# A Nanobody Against the TusC Homolog

The target is Protein TusC homolog.

Target sequence: MSKICIINTRPPYGSTAAKDALDTALVSASYDQDTSLLFLGDGIYQLMKGQQPEALPQKNPGAMFQALEMYGIENVLLCLEDMLDRGLQESDLTIPVQLLARKEIGGWLGQQDRVFNF

Starting nanobody, numbered sequentially along its chain: QVQLQESGGGLVQAGGSLRLSCTTSGLISSLKVVSWFRQAPGEEREFVGAIYLSVDYTDYADSVKGRFTISRDNAKNTFYLQMNSLKTEDTAVYYCAASTQIVGRDPEPYDYWGQGTQVTVSS

In silico complex, binder last:
């Protein structure tokens, strides 16, 4: 079982990046890979309440959470500084996340077997 | 259920240093962030800096970055604001605040507040 990280750096609209990242994460998990999502920069907007990312088929604010639960993806991580720089707080997010300081991210990524950046 | 008390305020000459303390008590294990704010007469409450308790990160307002440092002493349940190279513009009532949620620089989401301590910087 390989440790796979899907990095999300792009906002929920304006490109296919968010959809492609989610699709890649779901495929990885369906093949029994230890799959994690890491949200950086503008990718954090994909997790905001009231957003409807193009990667999800429904207008339900919890649709991403339901997909992640269905595929058994438990590791969703987010950069604290990137969240705070955008004026967001923990209660603005639709799903629970593990927060990392920016200085911790490199070490955490070093534990992954494969990293895909979207 | 959390009480905060500031101390260490006073009069100091410009260029000087002062250390403020924020002593916490009550149900403090639930806190995720402790912050300092300040308010000069006739002005709005201004963010100074924050220490995040579950994540190793400390944030500072641009106006104090490099001059102020936040630290903690877990044995005393106390947070410190070390203020160096003080300017007359730093004159204000300083408040410590805390939250059980990860929150940023806006004062409104902070659940717990101290009573404030006056800092006066003379030229």
């Amino acid at each position: 079982m390989s440790k796979i990280c899907i990095i999300n750096t792009r906002p929920p609209y304006g490109s296919t990046a968010a959809k492609d990242a989610l699709d890649t994460a779901l495929v990885s998990a369906s093949y029994d890979q230890d799959t994690s999502l890491l949200f950086l920069g503008d990718g954090i907007y994909q997790l905001m309440k009231g957003q409807q990312p193009e990667a999800l088929p429904q207008k339900n604010p919890g649709a991403m959470f339901q997909a992640l639960e269905m595929y058994g993806i438990e590791n969703v991580l987010l950069c604290l500084e990137d969240m705070l720089d955008r004026g967001l707080q923990e209660s603005d997010l639709t799903i629970p996340v593990q927060l990392l300081a920016r200085k911790e991210i490199g070490g955490w990524l070093g534990q992954q077997d494969r990293v895909f950046n979207f | 259920q959390v009480q905060l008390q500031e101390s260490g305020g006073g009069l100091v000459q410009a260029g000087g240093s002062l250390r403020l303390s924020c002593t916490t008590s009550g149900l403090i294990s639930s806190l995720k962030v402790v912050s300092w704010f300040r308010q000069a007469p006739g002005e709005e409450r201004e963010f100074v800096g924050a220490i995040y308790l579950s994540v190793d990160y400390t944030d500072y307002a641009d106006s104090v970055k490099g001059r102020f440092t936040i630290s903690r002493d877990n044995a005393k349940n106390t947070f410190y604001l070390q203020m160096n190279s003080l300017k007359t513009e730093d004159t204000a009532v300083y408040y410590c605040a805390a939250s059980t949620q990860i929150v940023g620089r806006d004062p409104e989401p902070y659940d717990y507040w101290g009573q404030g301590t006056q800092v006066t910087v003379s030229s």

All structures and binding outcomes here come from computation rather than measurement, and may be mistaken.

## CDR2 and CDR3 along target L80, L84 and Q89

Trial 1, Y52M+G104I, is strongly disfavored by the calculation. In the starting nanobody, Y52 of CDR2 lies against target L80 and L84, while G104 of CDR3 only grazes L84. The variant cannot be placed reliably on the target. Methionine may cover the leucines less well than a flat ring, or isoleucine may crowd a loop that needs glycine's flexibility. The starting design remains the baseline.

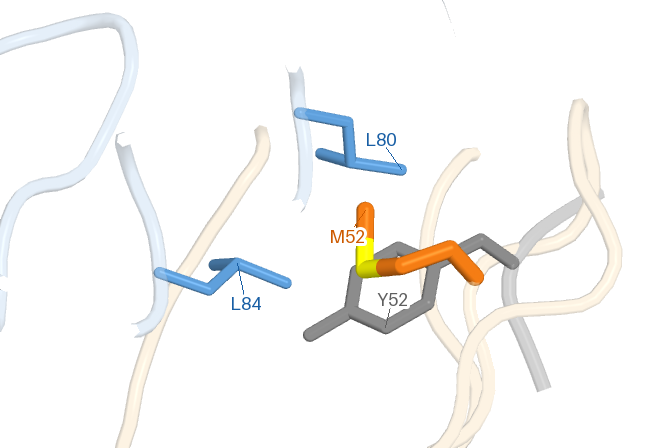
Y52M beside target L80 and L84, with the old side chain in gray, the new one in orange and target residues in blue. Here and below, any dashes link polar atoms that lie close in one sampled model; the discussion ignores those that don't recur across predictions.

Trial 2 makes the single CDR3 mutation V103T and is predicted to bind more tightly. Valine rests against target Q89, whereas threonine forms a hydrogen bond with it, and binder Q101 now packs against Q89 too. Threonine has nearly the shape of valine, with a hydroxyl in place of a methyl, so it probably gives the glutamine amide a polar partner at little steric cost. V103T enters the baseline.

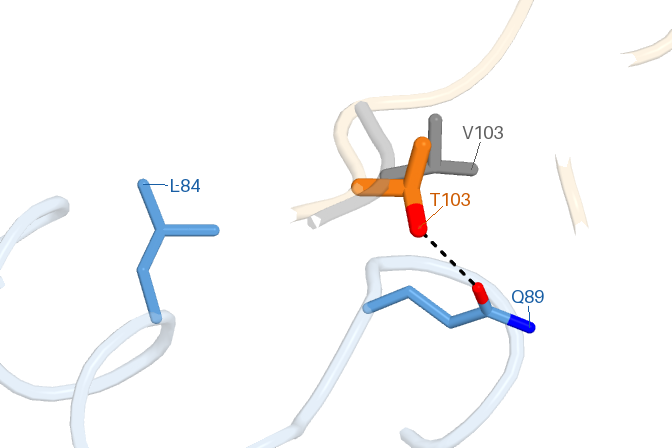
V103T with target L84 and Q89.

Trial 3, Y57W+I102Y, is far inferior by the score. In the baseline, binder Y57 lies against target L80, E81 and L84. Binder I102 sits among target M83, E90 and L99, and its backbone hydrogen-bonds to E90. With both side chains enlarged, no dependable binding mode emerges. Crowding is a plausible cause, though it could arise at either position.

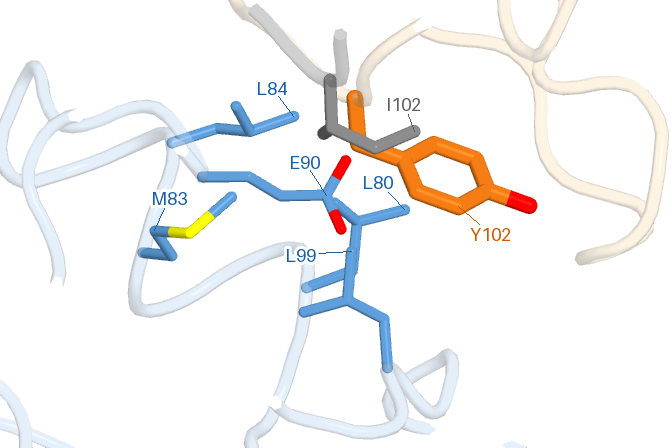
I102Y among target L80, M83, L84, E90 and L99.

In trial 4, G104Q+P109I is predicted to bind much more weakly. The new glutamine reaches target G87, but I109 keeps little of the contact that proline makes with target Q89. Elsewhere, binder Y57 leaves target L84, binder Q101 stops packing against Q89, and a hydrogen bond from the I102 backbone to target E90 disappears. Glycine and proline both strongly influence backbone shape, so these scattered losses suggest that CDR3 has shifted.

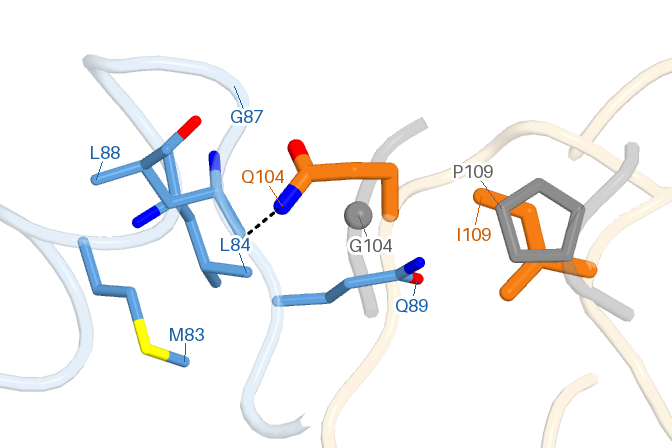
G104Q+P109I with target M83, L84, G87, L88 and Q89.

## Target K103 and the neighboring nonpolar surface

Trial 5, D56G+T103V, is disfavored by the calculation. Binder D56 packs against target K103 and forms a salt bridge with it, while glycine makes no lasting contact. At binder position 103, the return to valine trades the hydrogen bond to target Q89 for simple packing. Binder V55 also loses target L80, and binder Q101 loses its packing on Q89 and its bond to the backbone of target S91. Since T103V undoes the gain of trial 2, the separate cost of removing the salt bridge is unknown.

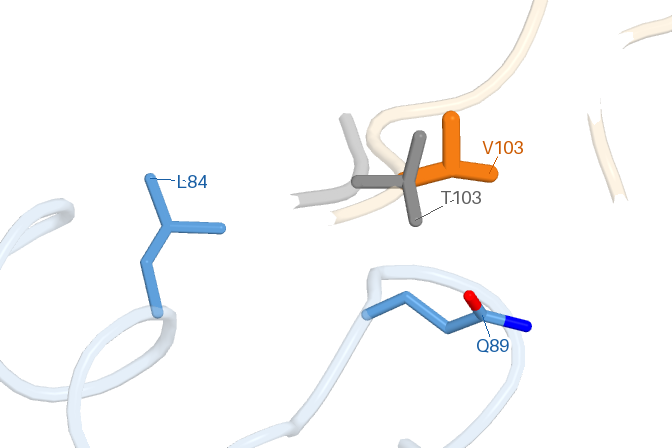
T103V with target L84 and Q89.

Trial 6 tests Y52D+V55Y, which is predicted to bind far more weakly. Baseline Y52 covers target L80 and L84, and V55 fits against target L80, L99 and A101. The variant has no trustworthy placement, so any explanation rests on chemistry. Aspartate would bring a charge against the leucines, and tyrosine may be too large for the space that valine occupies.

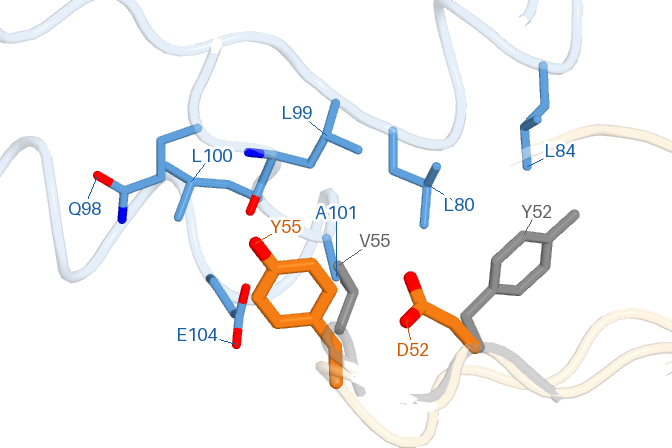
Y52D+V55Y laid onto the earlier design's pose, with target L80, L84, Q98, L99, L100, A101 and E104.

## Around target M83, E90 and L99

Trial 7, Q101N+I102P, is far inferior by the score. Binder Q101 lies against target Q89 and hydrogen-bonds to the side chain and backbone of target S91, while I102 pairs its backbone with that of target E90. The modelled variant settles into no clear position. Proline lacks an amide hydrogen and restricts the chain, so it could disrupt that pairing, but this trial cannot separate its effect from the shortening of residue 101.

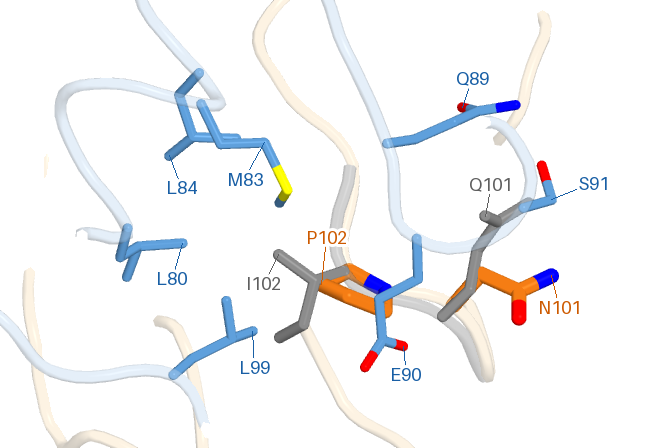
Q101N+I102P laid onto the earlier design's pose, with target L80, M83, L84, Q89, E90, S91 and L99.

Trial 8 combines Y57N+I102L and is heavily disfavored by the calculation. Again the complex is too uncertain for new contacts to be read. Asparagine removes the ring that covers target L80, E81 and L84. Leucine keeps the size and nonpolar character of isoleucine but branches farther from the backbone, which may alter its fit against target M83 and L99. The baseline still carries only V103T.

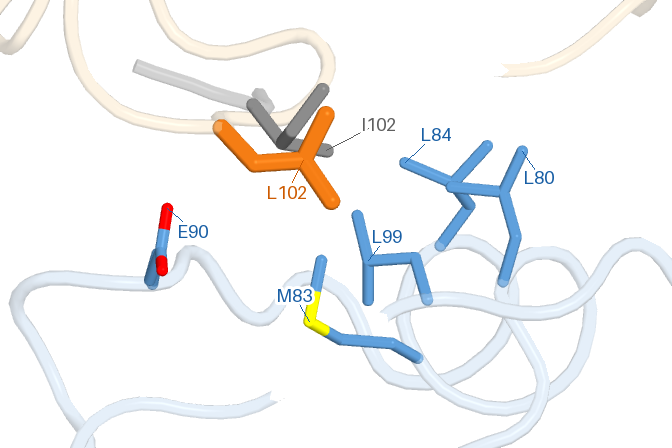
I102L among target L80, M83, L84, E90 and L99.

## The polar residues: target E81, Q89 and K103

Trial 9, Y57F+P109N, is superior by the score. Phenylalanine keeps the contacts with target L80 and E81 but gives up L84, so the tyrosine hydroxyl appears dispensable. N109 packs against target Q89 as proline does and adds a hydrogen bond, and binder T103 gains packing on the same glutamine. Better pairing with Q89 is a reasonable explanation, although neither mutation is tested alone. Both join the baseline.

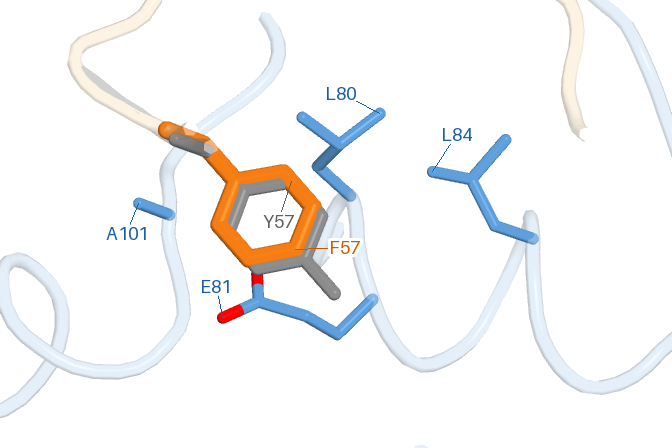
Y57F with target L80, E81, L84 and A101.

With D56E+Q101L, trial 10 is predicted to bind more weakly. Glutamate keeps the negative charge, yet the longer side chain loses the salt bridge to target K103 and ends up near the like charge of target E104. Baseline Q101 hydrogen-bonds to target Q89 and S91 and to the backbone at E90 and S91. A leucine side chain can make none of these bonds, and it only brushes E90 and S91. Either loss could explain the result.

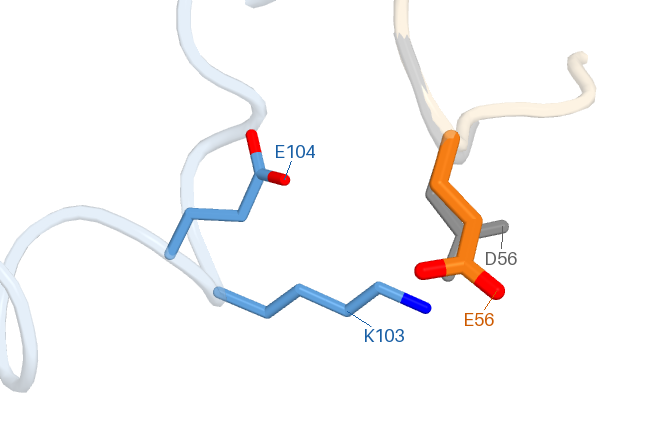
D56E beside target K103 and E104.

Trial 11, D56L+N109D, is strongly disfavored by the calculation. Leucine still lies against target K103 but cannot pair with its charge. Aspartate at binder position 109 loses the hydrogen bond to target Q89 and nearly all contact with it, perhaps because it lacks the donor group of asparagine. The pair suggests that a similar size is not enough when the polar chemistry changes.

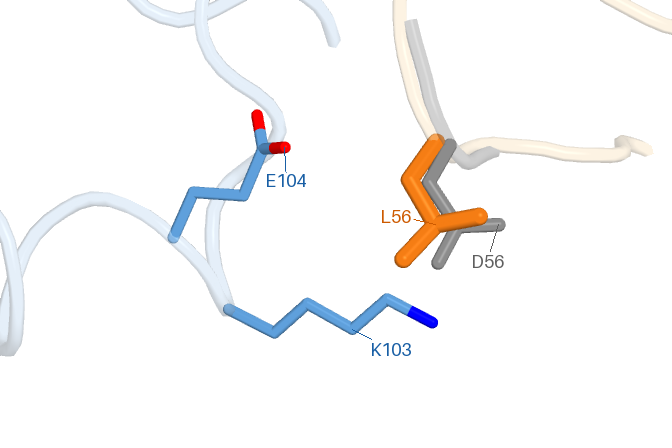
D56L beside target K103 and E104.

Trial 12 introduces D56R+I102L and is far inferior by the score. No reliable complex is found. Arginine would set a positive charge opposite target K103, replacing attraction with repulsion, while leucine reshapes the side chain facing target M83 and L99. I102L also appears in trial 8, which casts suspicion on it, but each time its partner mutation could account for the loss.

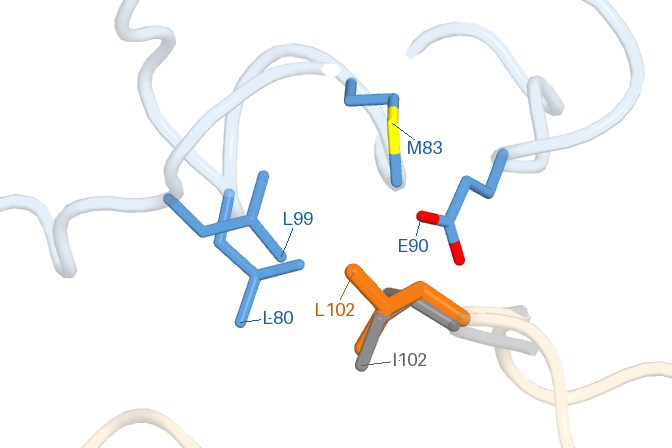
I102L with target L80, M83, E90 and L99.

## The Q89–S91 loop and the adjacent helix

Trial 13, Q101N+I102V, is favored by the calculation. N101 preserves the glutamine's hydrogen bonds to target Q89, E90 and S91 and adds packing against S91. V102 still contacts target M83, E90 and L99 and keeps the backbone-to-backbone bond with E90. Its other backbone bond to E90 is lost, as is the packing of binder N109 on Q89, so the contacts alone do not clearly explain the gain. The shorter side chains may let the loop sit more comfortably. Both mutations enter the baseline, and the tolerance of N101 here points to proline as the likelier problem in trial 7.

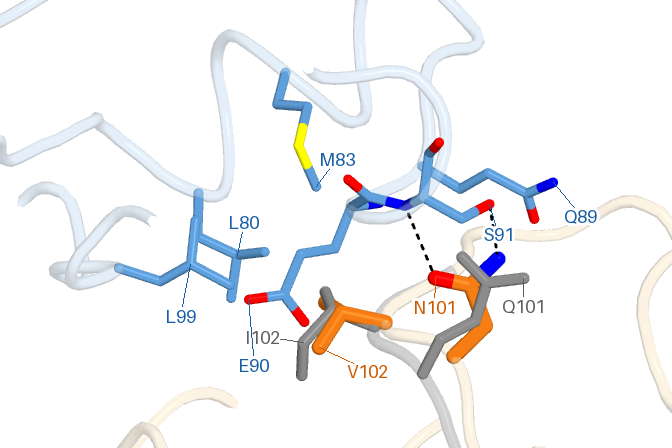
Q101N+I102V with target L80, M83, Q89, E90, S91 and L99.

In trial 14, Y52T+V102Y is predicted to bind much more weakly. The variant finds no convincing position on the target. Threonine is probably too short to replace the ring on target L80 and L84, and tyrosine may overfill the site by target M83 and L99, as it may in trial 3.

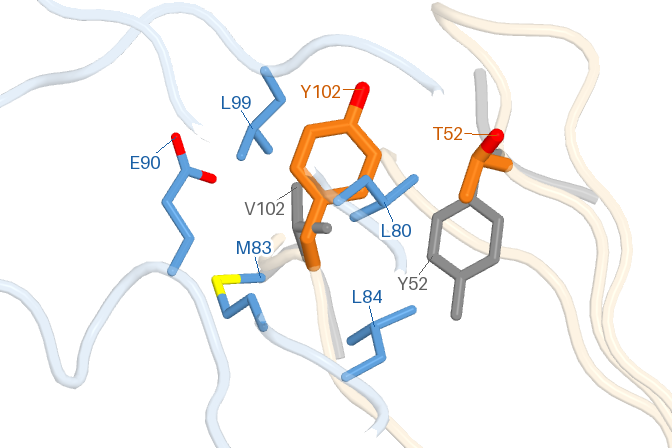
Y52T+V102Y with target L80, M83, L84, E90 and L99.

Trial 15, K32Q+Y52A, is far inferior by the score. Baseline K32, in CDR1, forms a salt bridge with target E90 that neutral glutamine cannot make. Alanine removes most of the side chain covering target L80 and L84. The binding mode becomes uncertain, and the share of each mutation is unresolved.

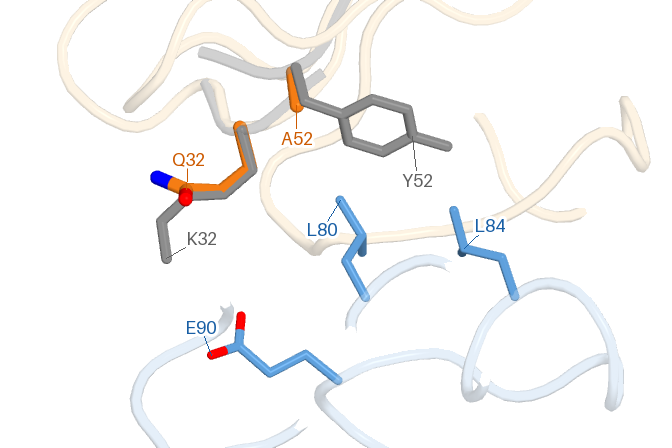
K32Q+Y52A laid onto the earlier design's pose, with target L80, L84 and E90.

## The interface as a whole

The best design is that of trial 13, which carries Y57F+Q101N+I102V+V103T+P109N and is predicted to bind far more tightly than the starting nanobody.

Final sequence: QVQLQESGGGLVQAGGSLRLSCTTSGLISSLKVVSWFRQAPGEEREFVGAIYLSVDFTDYADSVKGRFTISRDNAKNTFYLQMNSLKTEDTAVYYCAASTNVTGRDPENYDYWGQGTQVTVSS

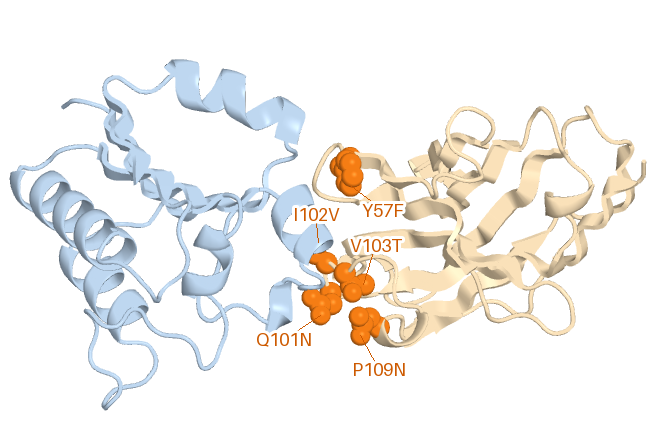
The final complex, with the target in pale blue, the binder in pale orange and the side chains that differ from the start as orange spheres.

In CDR2, the predictions favor nonpolar cover for the surface around target L80: aromatic rings at binder positions 52 and 57, and a compact valine at 55. Every variant lacking Y52 fares much worse, although each carries a second mutation. The favored designs also keep the charge pairs of binder K32 with target E90 and binder D56 with target K103. At position 56, length seems to matter as well as charge, since target E104 lies close by.

In CDR3, the predictions favor small polar side chains facing the target's Q89–S91 loop, with asparagine at 101 and threonine at 103. The threonine is the only gain shown in isolation. Asparagine at 109 arrives with an improvement but is not among the final design's main contacts. Position 102 is best served by valine or isoleucine, nonpolar and branched near the backbone, packing against target M83 and L99 while the main chain pairs with E90.

The paired trials argue, less certainly for any single mutation, against tyrosine, proline or leucine at binder position 102, added bulk at 55, 57 or 104, and replacements that remove a salt bridge or the hydrogen bonds to the target loop.